Q: The target is the plasmid stabilization system protein from Duganella: MKTRKVIVLDVARADFRKIKRHVKRDFGDLVWDEVNAEFKESIRKIGLNAEGGKNFTELEGVGGENFRMRLVRQTKVVYEFDDEKVLVHMFIHSNMDFRSHLFQRLFDI

The starting design is an 80-residue minibinder: MEETFEILRKAYEKAEERLKNPKLEKEAREAYERAKRKVEKAIKEGDEEKLRKLALKLEEAFDLAGDDDAQAATFIAQIQ

The predicted pose of the binder on its target:
């Protein structure tokens, strides 16, 4: 297995902030601590074994054939990788409309 | 601004805590020291927007990395 640096892109950081705000508002700080512990573990696992993520096929029609994902509770952590690094592109919560999220990403320049 | 300074204080203290590890790898040591200097500089300059932006970025870096020093170094390096 090849260890890789994990880079979280700015647009994915914005996703992460929204999720943090949502979880703290609706479930409180203790639940956020539990959820974030799982996010931290997922990031570490992606860096240790990027090939271990599931294929993320929802982007195949828009040029995303090499995207992978790991599930953290109801959030998909969507990433791609090469031999040296991982790029985390999105955190997609199951309550979000994927089509709307993708639209915002593609037209939010 | 009280919240922003509290976040920056916690980030500074976290970096100091991690720096106490004598076996800390060079890249992580440099990243934590740089984070401390960024906090010190931002406070000295007193620019409210820069302070808020730095606090947000550091909080996210530590949220995502936790105690994984190598990962923290990567995330801190992304901070301008």

How do they meet?

A: The site spans target helices and strands. On binder helix 3, Glu59, Glu60 and Asp63 form salt bridges with a basic patch made of target Arg13, Arg17 and Lys20, while Leu64 rests on target Phe16. From helix 4, Gln71 and Phe75 reach the target strand carrying Val6 and Val8. All structures and effects on binding here come from computation, not experiment.

Q: Each step builds on the best design so far, the parent sequence. What does the binder replacement Asp68Glu do?

A: It ranks lower. Asp68 sits in a loop and only grazes target Arg44. Glutamate keeps the charge and adds length, but the variant has no reliable pose, so contacts cannot explain the drop.

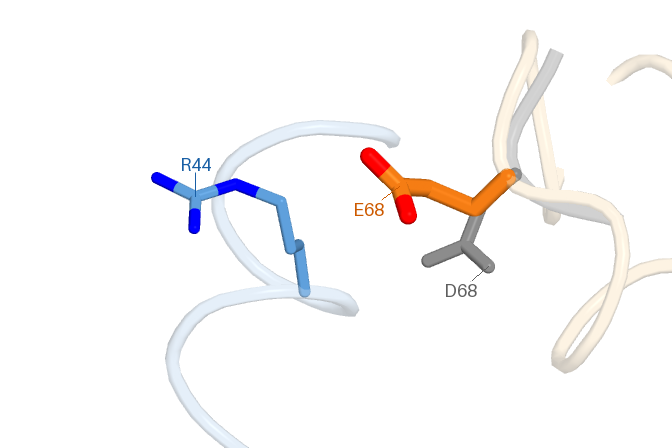
Asp68Glu beside target Arg44, with the old side chain gray, the new one orange and the target blue. These views use one predicted model apiece and draw its polar contacts as dashes; only those that persist from model to model count as bonds in the text.

Q: What about Leu56Met with Leu64Val?

A: Predicted binding is weaker. These helix 3 leucines lie against target Arg17 and Phe16, respectively, and the new contacts are uncertain. Valine is shorter and less suited to helices, which may matter, though this step cannot separate the replacements.

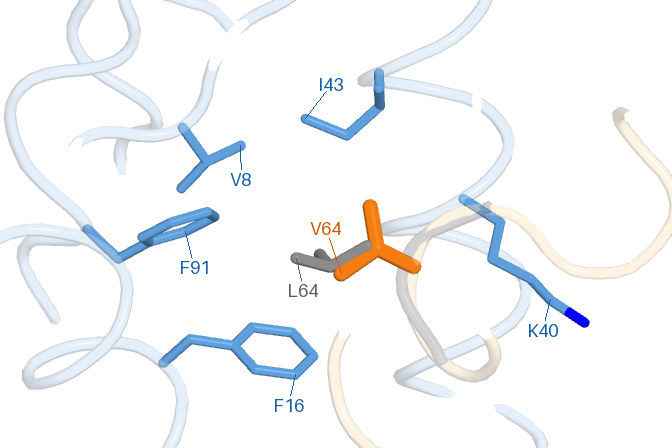
Leu64Val overlaid on the parent pose, near target Val8, Phe16 and Phe91.

Q: And Glu60His?

A: By the model, it is less likely to bind. Glu60 forms salt bridges with target Arg13 and Arg17. The variant's placement is unclear, but a mostly neutral histidine would probably give up that attraction.

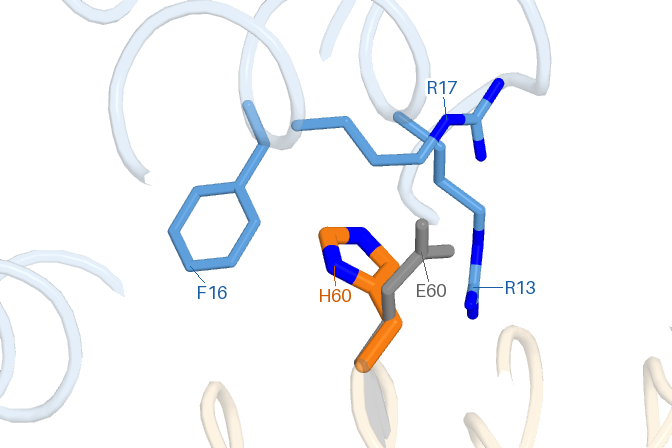
Glu60His overlaid on the parent pose, near target Arg13, Phe16 and Arg17.

Q: How do Asp63Thr and Gln71Arg fare together?

A: The pair ranks lower. Asp63 pairs with target Lys20, touches Phe16 and has a backbone hydrogen bond with Asn36. Binder Gln71 hydrogen-bonds to the backbone of target Val6 and leans on Val6 and Ile43. No dependable pose emerges, but losing an acid and adding a base plausibly suits this basic site poorly.

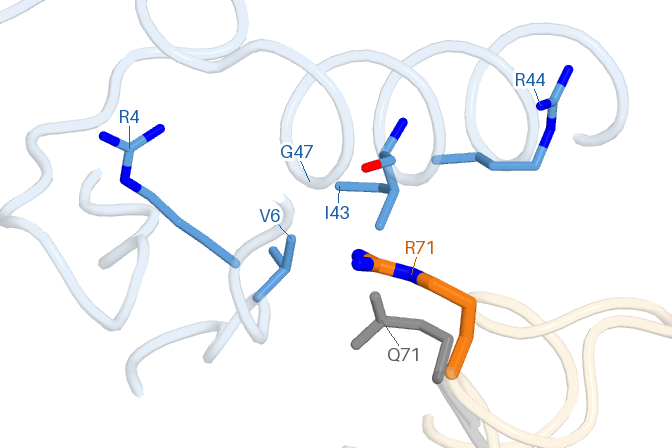
Gln71Arg overlaid on the parent pose, near target Val6, Ile43 and Arg44.

Q: What happens with Gln71Lys and Thr74Val?

A: This is expected to be a weaker binder. Both sit on helix 4, where Thr74 only skims target Lys5, Val6 and Ile7. Lysine may fail to reproduce the backbone hydrogen bond made by glutamine's amide, but the new arrangement is unresolved and either replacement could be responsible.

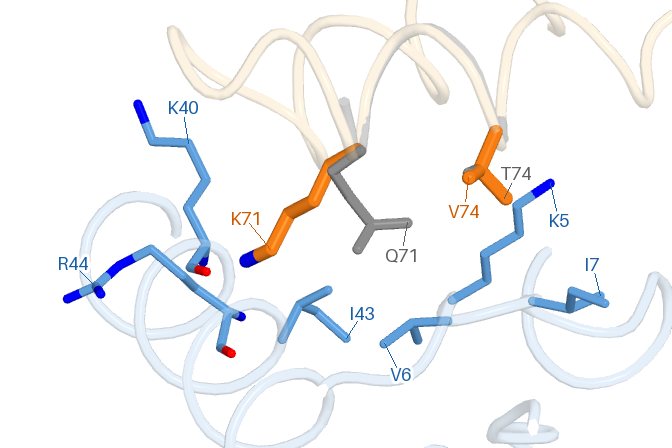
Gln71Lys and Thr74Val overlaid on the parent pose, near target Lys5, Val6, Ile7 and Ile43.

Q: What about Asp63Glu alone?

A: It ranks lower, despite keeping the charge. The new contacts cannot be assigned. Aspartate's shorter reach may be what lets it meet target Lys20 while fitting against Phe16 and Asn36.

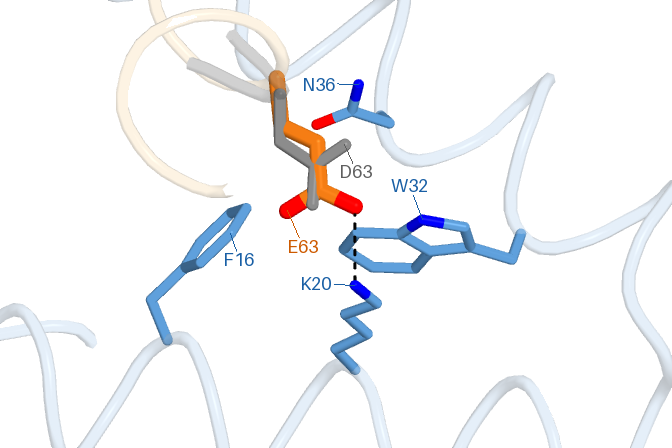
Asp63Glu with target Phe16, Lys20, Trp32 and Asn36.

Q: And Glu60Arg?

A: Predicted binding weakens, so the starting design remains the parent sequence. The variant has no trustworthy pose, but putting a positive charge where an acid pairs with target Arg13 and Arg17 probably brings repulsion.

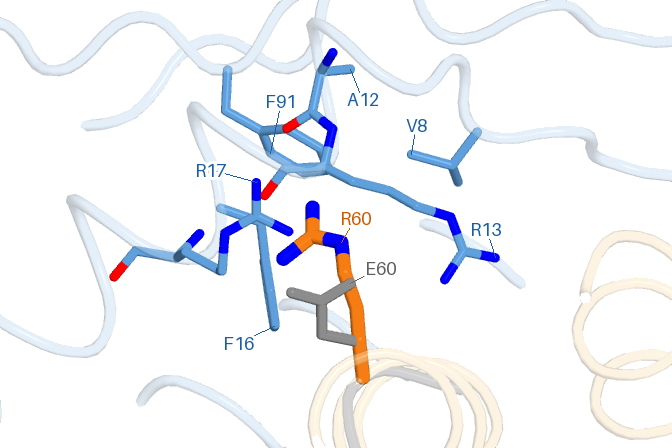
Glu60Arg overlaid on the parent pose, near target Arg13, Phe16 and Arg17.

Q: How does Glu60Asp do?

A: It ranks far higher and becomes the parent sequence. Asp60 still lies against target Arg17 and forms a salt bridge with it, though the bridge to Arg13 is absent here. Binder Leu64 gains contact with target Val8, while binder Gln71 loses its packing against Val6. Given the histidine and arginine results, the position seems to favor an acid, and the shorter one may let helix 3 settle more snugly.

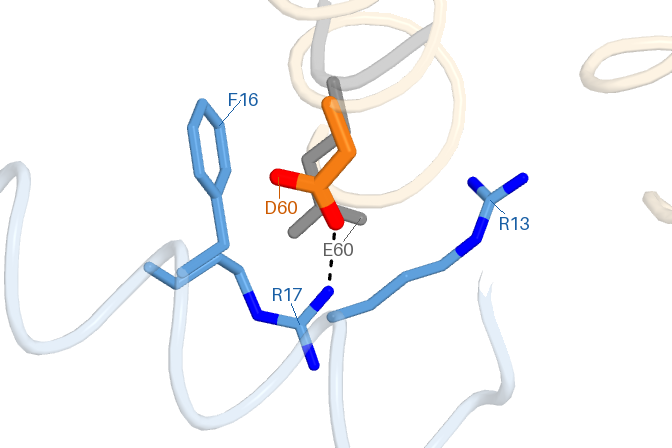
Glu60Asp with target Arg13, Phe16 and Arg17.

Q: What does Asp68Asn do on that background?

A: Predicted binding is stronger, and Asn68 is carried forward. Like aspartate, it only brushes target Arg44, and binder Leu56 loses its contact with target Arg17, so the contacts do not explain the gain. Since glutamate ranks lower than aspartate, this loop may prefer a short, neutral side chain.

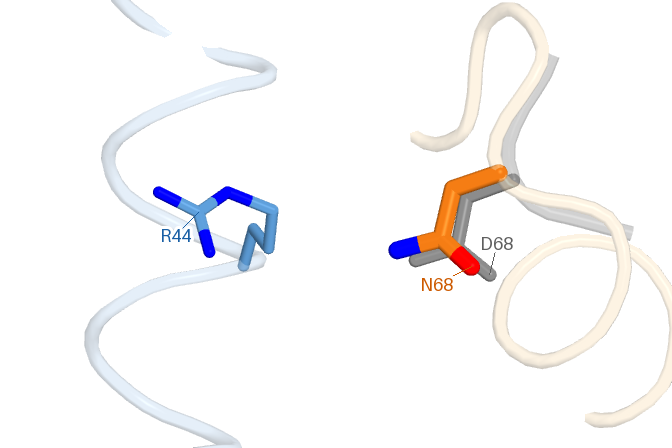
Asp68Asn beside target Arg44.

Q: What about Lys38Leu with Ala61Tyr?

A: The design is expected to be a much stronger binder, and both join the parent sequence. Position 38, on helix 2, makes no lasting target contact with either side chain. On helix 3, Ala61 hardly reaches target Arg13, whereas Tyr61 lies against it. Binder Lys57 now meets Arg13 too, Leu56 regains target Arg17, and Glu59 adds a salt bridge to that arginine. An aromatic ring suits arginine's flat, charged end, making tyrosine a plausible contributor, but leucine could help the binder's own fold, and neither is tested alone.

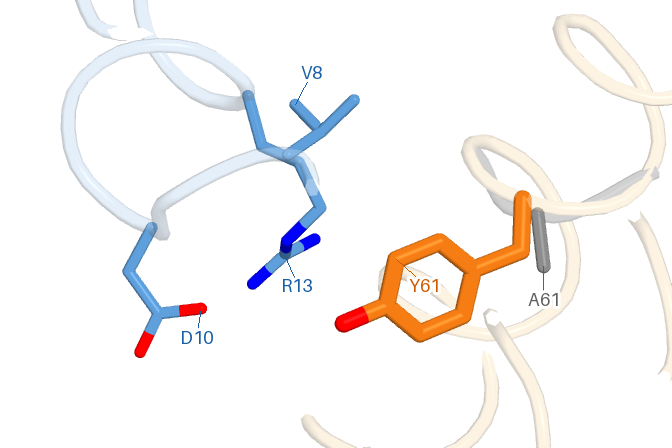
Ala61Tyr with target Val8, Asp10 and Arg13.

Q: And Leu56Met by itself?

A: It ranks about the same, so Leu56 stays. Both side chains rest against target Arg17, suggesting that either supplies enough nonpolar surface there.

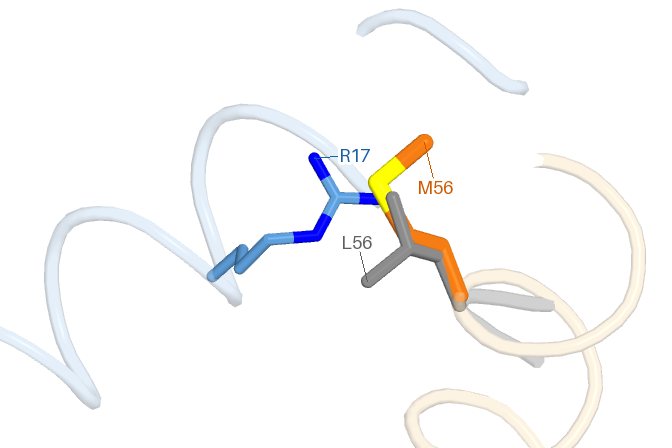
Leu56Met beside target Arg17.

Q: What comes of Gln78Phe?

A: The model makes it far less likely to bind. Gln78, on helix 4, hydrogen-bonds to target Arg13 in the starting design but sits against Ile7 in the current parent sequence. Phenylalanine might seem a natural partner for isoleucine, yet the variant cannot be placed reliably. The rigid ring may be too bulky, or the polar amide may matter.

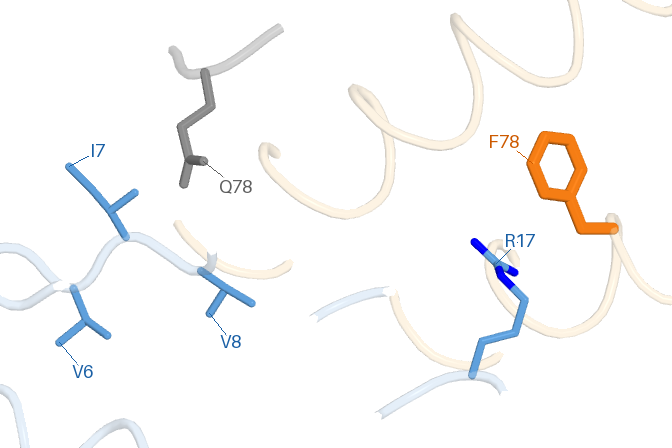
Gln78Phe overlaid on the parent pose, near target Val6, Ile7 and Val8.

Q: How about Leu64Met?

A: Predicted binding is essentially unchanged, and leucine is retained. Leu64 nestles among target Val8, Phe16 and Phe91. Methionine keeps Val8 and Phe16 and trades Phe91 for Ile43, so this hydrophobic patch appears to accept either shape.

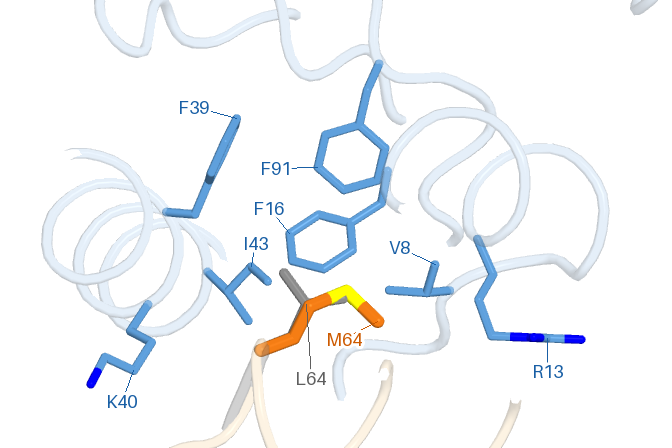
Leu64Met with target Val8, Phe16, Ile43 and Phe91.

Q: What do Asn68Gln and Gln71Ser do together?

A: They rank far lower. Asn68 has only a glancing contact with target Arg44, while binder Gln71 holds the target's Val6 backbone and touches Ile43. Serine may be too short to do the same, and a longer loop residue may also cost something. The new geometry is uncertain, as is each replacement's share.

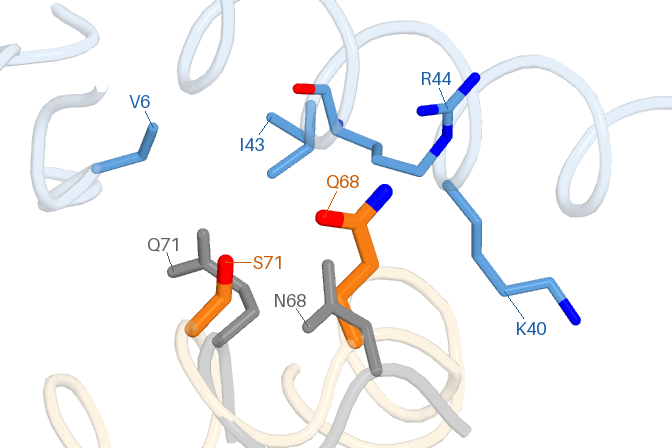
Asn68Gln and Gln71Ser overlaid on the parent pose, near target Val6, Ile43 and Arg44.

Q: And Phe75Ile with Gln78Lys?

A: Predicted binding is much weaker. Phe75 and Gln78 cover target Val8 and Ile7, respectively. Isoleucine offers less surface than the ring, and lysine brings positive charge to a basic site. Either could loosen helix 4 from the strand, though there is no firm pose to show it.

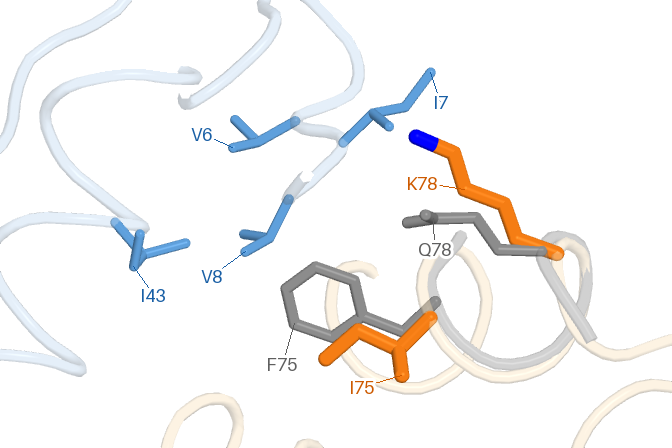
Phe75Ile and Gln78Lys overlaid on the parent pose, near target Ile7 and Val8.

Q: What about Leu56Ile?

A: The ranking holds roughly level, and the parent sequence stands. Isoleucine contacts target Arg17 as leucine and methionine do, so exact shape seems to matter little here.

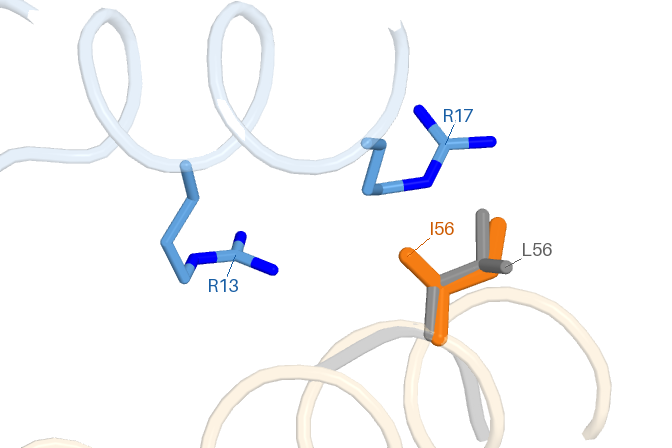
Leu56Ile with target Arg13 and Arg17.

Q: How do Asp60Glu and Phe75Trp fare?

A: This variant is expected to be a far weaker binder. In the parent sequence, Asp60 now lies against target Arg13 and Arg17 and forms salt bridges with both, while Phe75 covers target Val8. The new contacts are undetermined. Restoring glutamate undoes an earlier large gain, so the drop cannot be pinned on tryptophan's bulk.

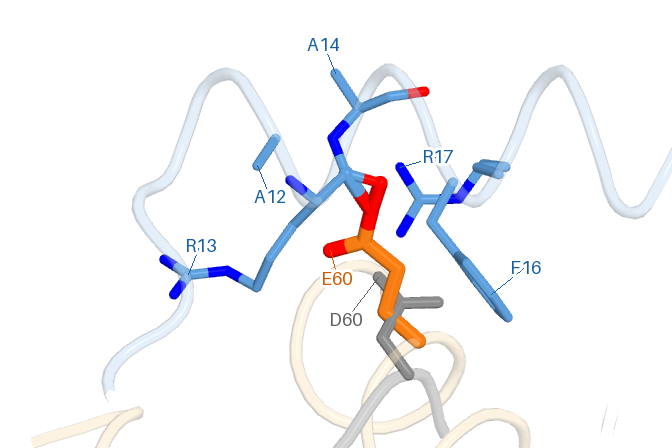
Asp60Glu with target Arg13, Phe16 and Arg17.

Q: Which design is best overall?

A: The one carrying Lys38Leu, Glu60Asp, Ala61Tyr and Asp68Asn, which ranks far higher than the start and has a confidently predicted interface: MEETFEILRKAYEKAEERLKNPKLEKEAREAYERAKRLVEKAIKEGDEEKLRKLALKLEDYFDLAGDNDAQAATFIAQIQ

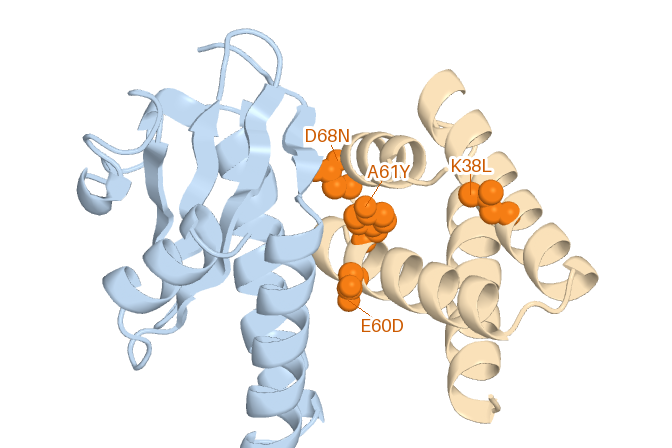
The final complex, with the target pale blue, the binder pale orange and the replaced side chains as orange spheres.

Q: What does this target want from a binder?

A: The predictions favor acids on helix 3 facing target Arg13, Arg17 and Lys20: Glu59, and short aspartates at 60 and 63. They favor leucine or methionine at binder position 64 for the patch around target Phe16, while position 56 accepts leucine, methionine or isoleucine. Tyr61 against target Arg13 is favored together with Leu38, as is asparagine at loop position 68. On helix 4, they favor keeping Gln71 for the target's Val6 backbone, Phe75 for Val8 and Gln78 for Ile7, although positions 71 and 75 are only varied in paired replacements. They argue against histidine or arginine at 60, glutamate at 60, 63 or 68, and phenylalanine at 78.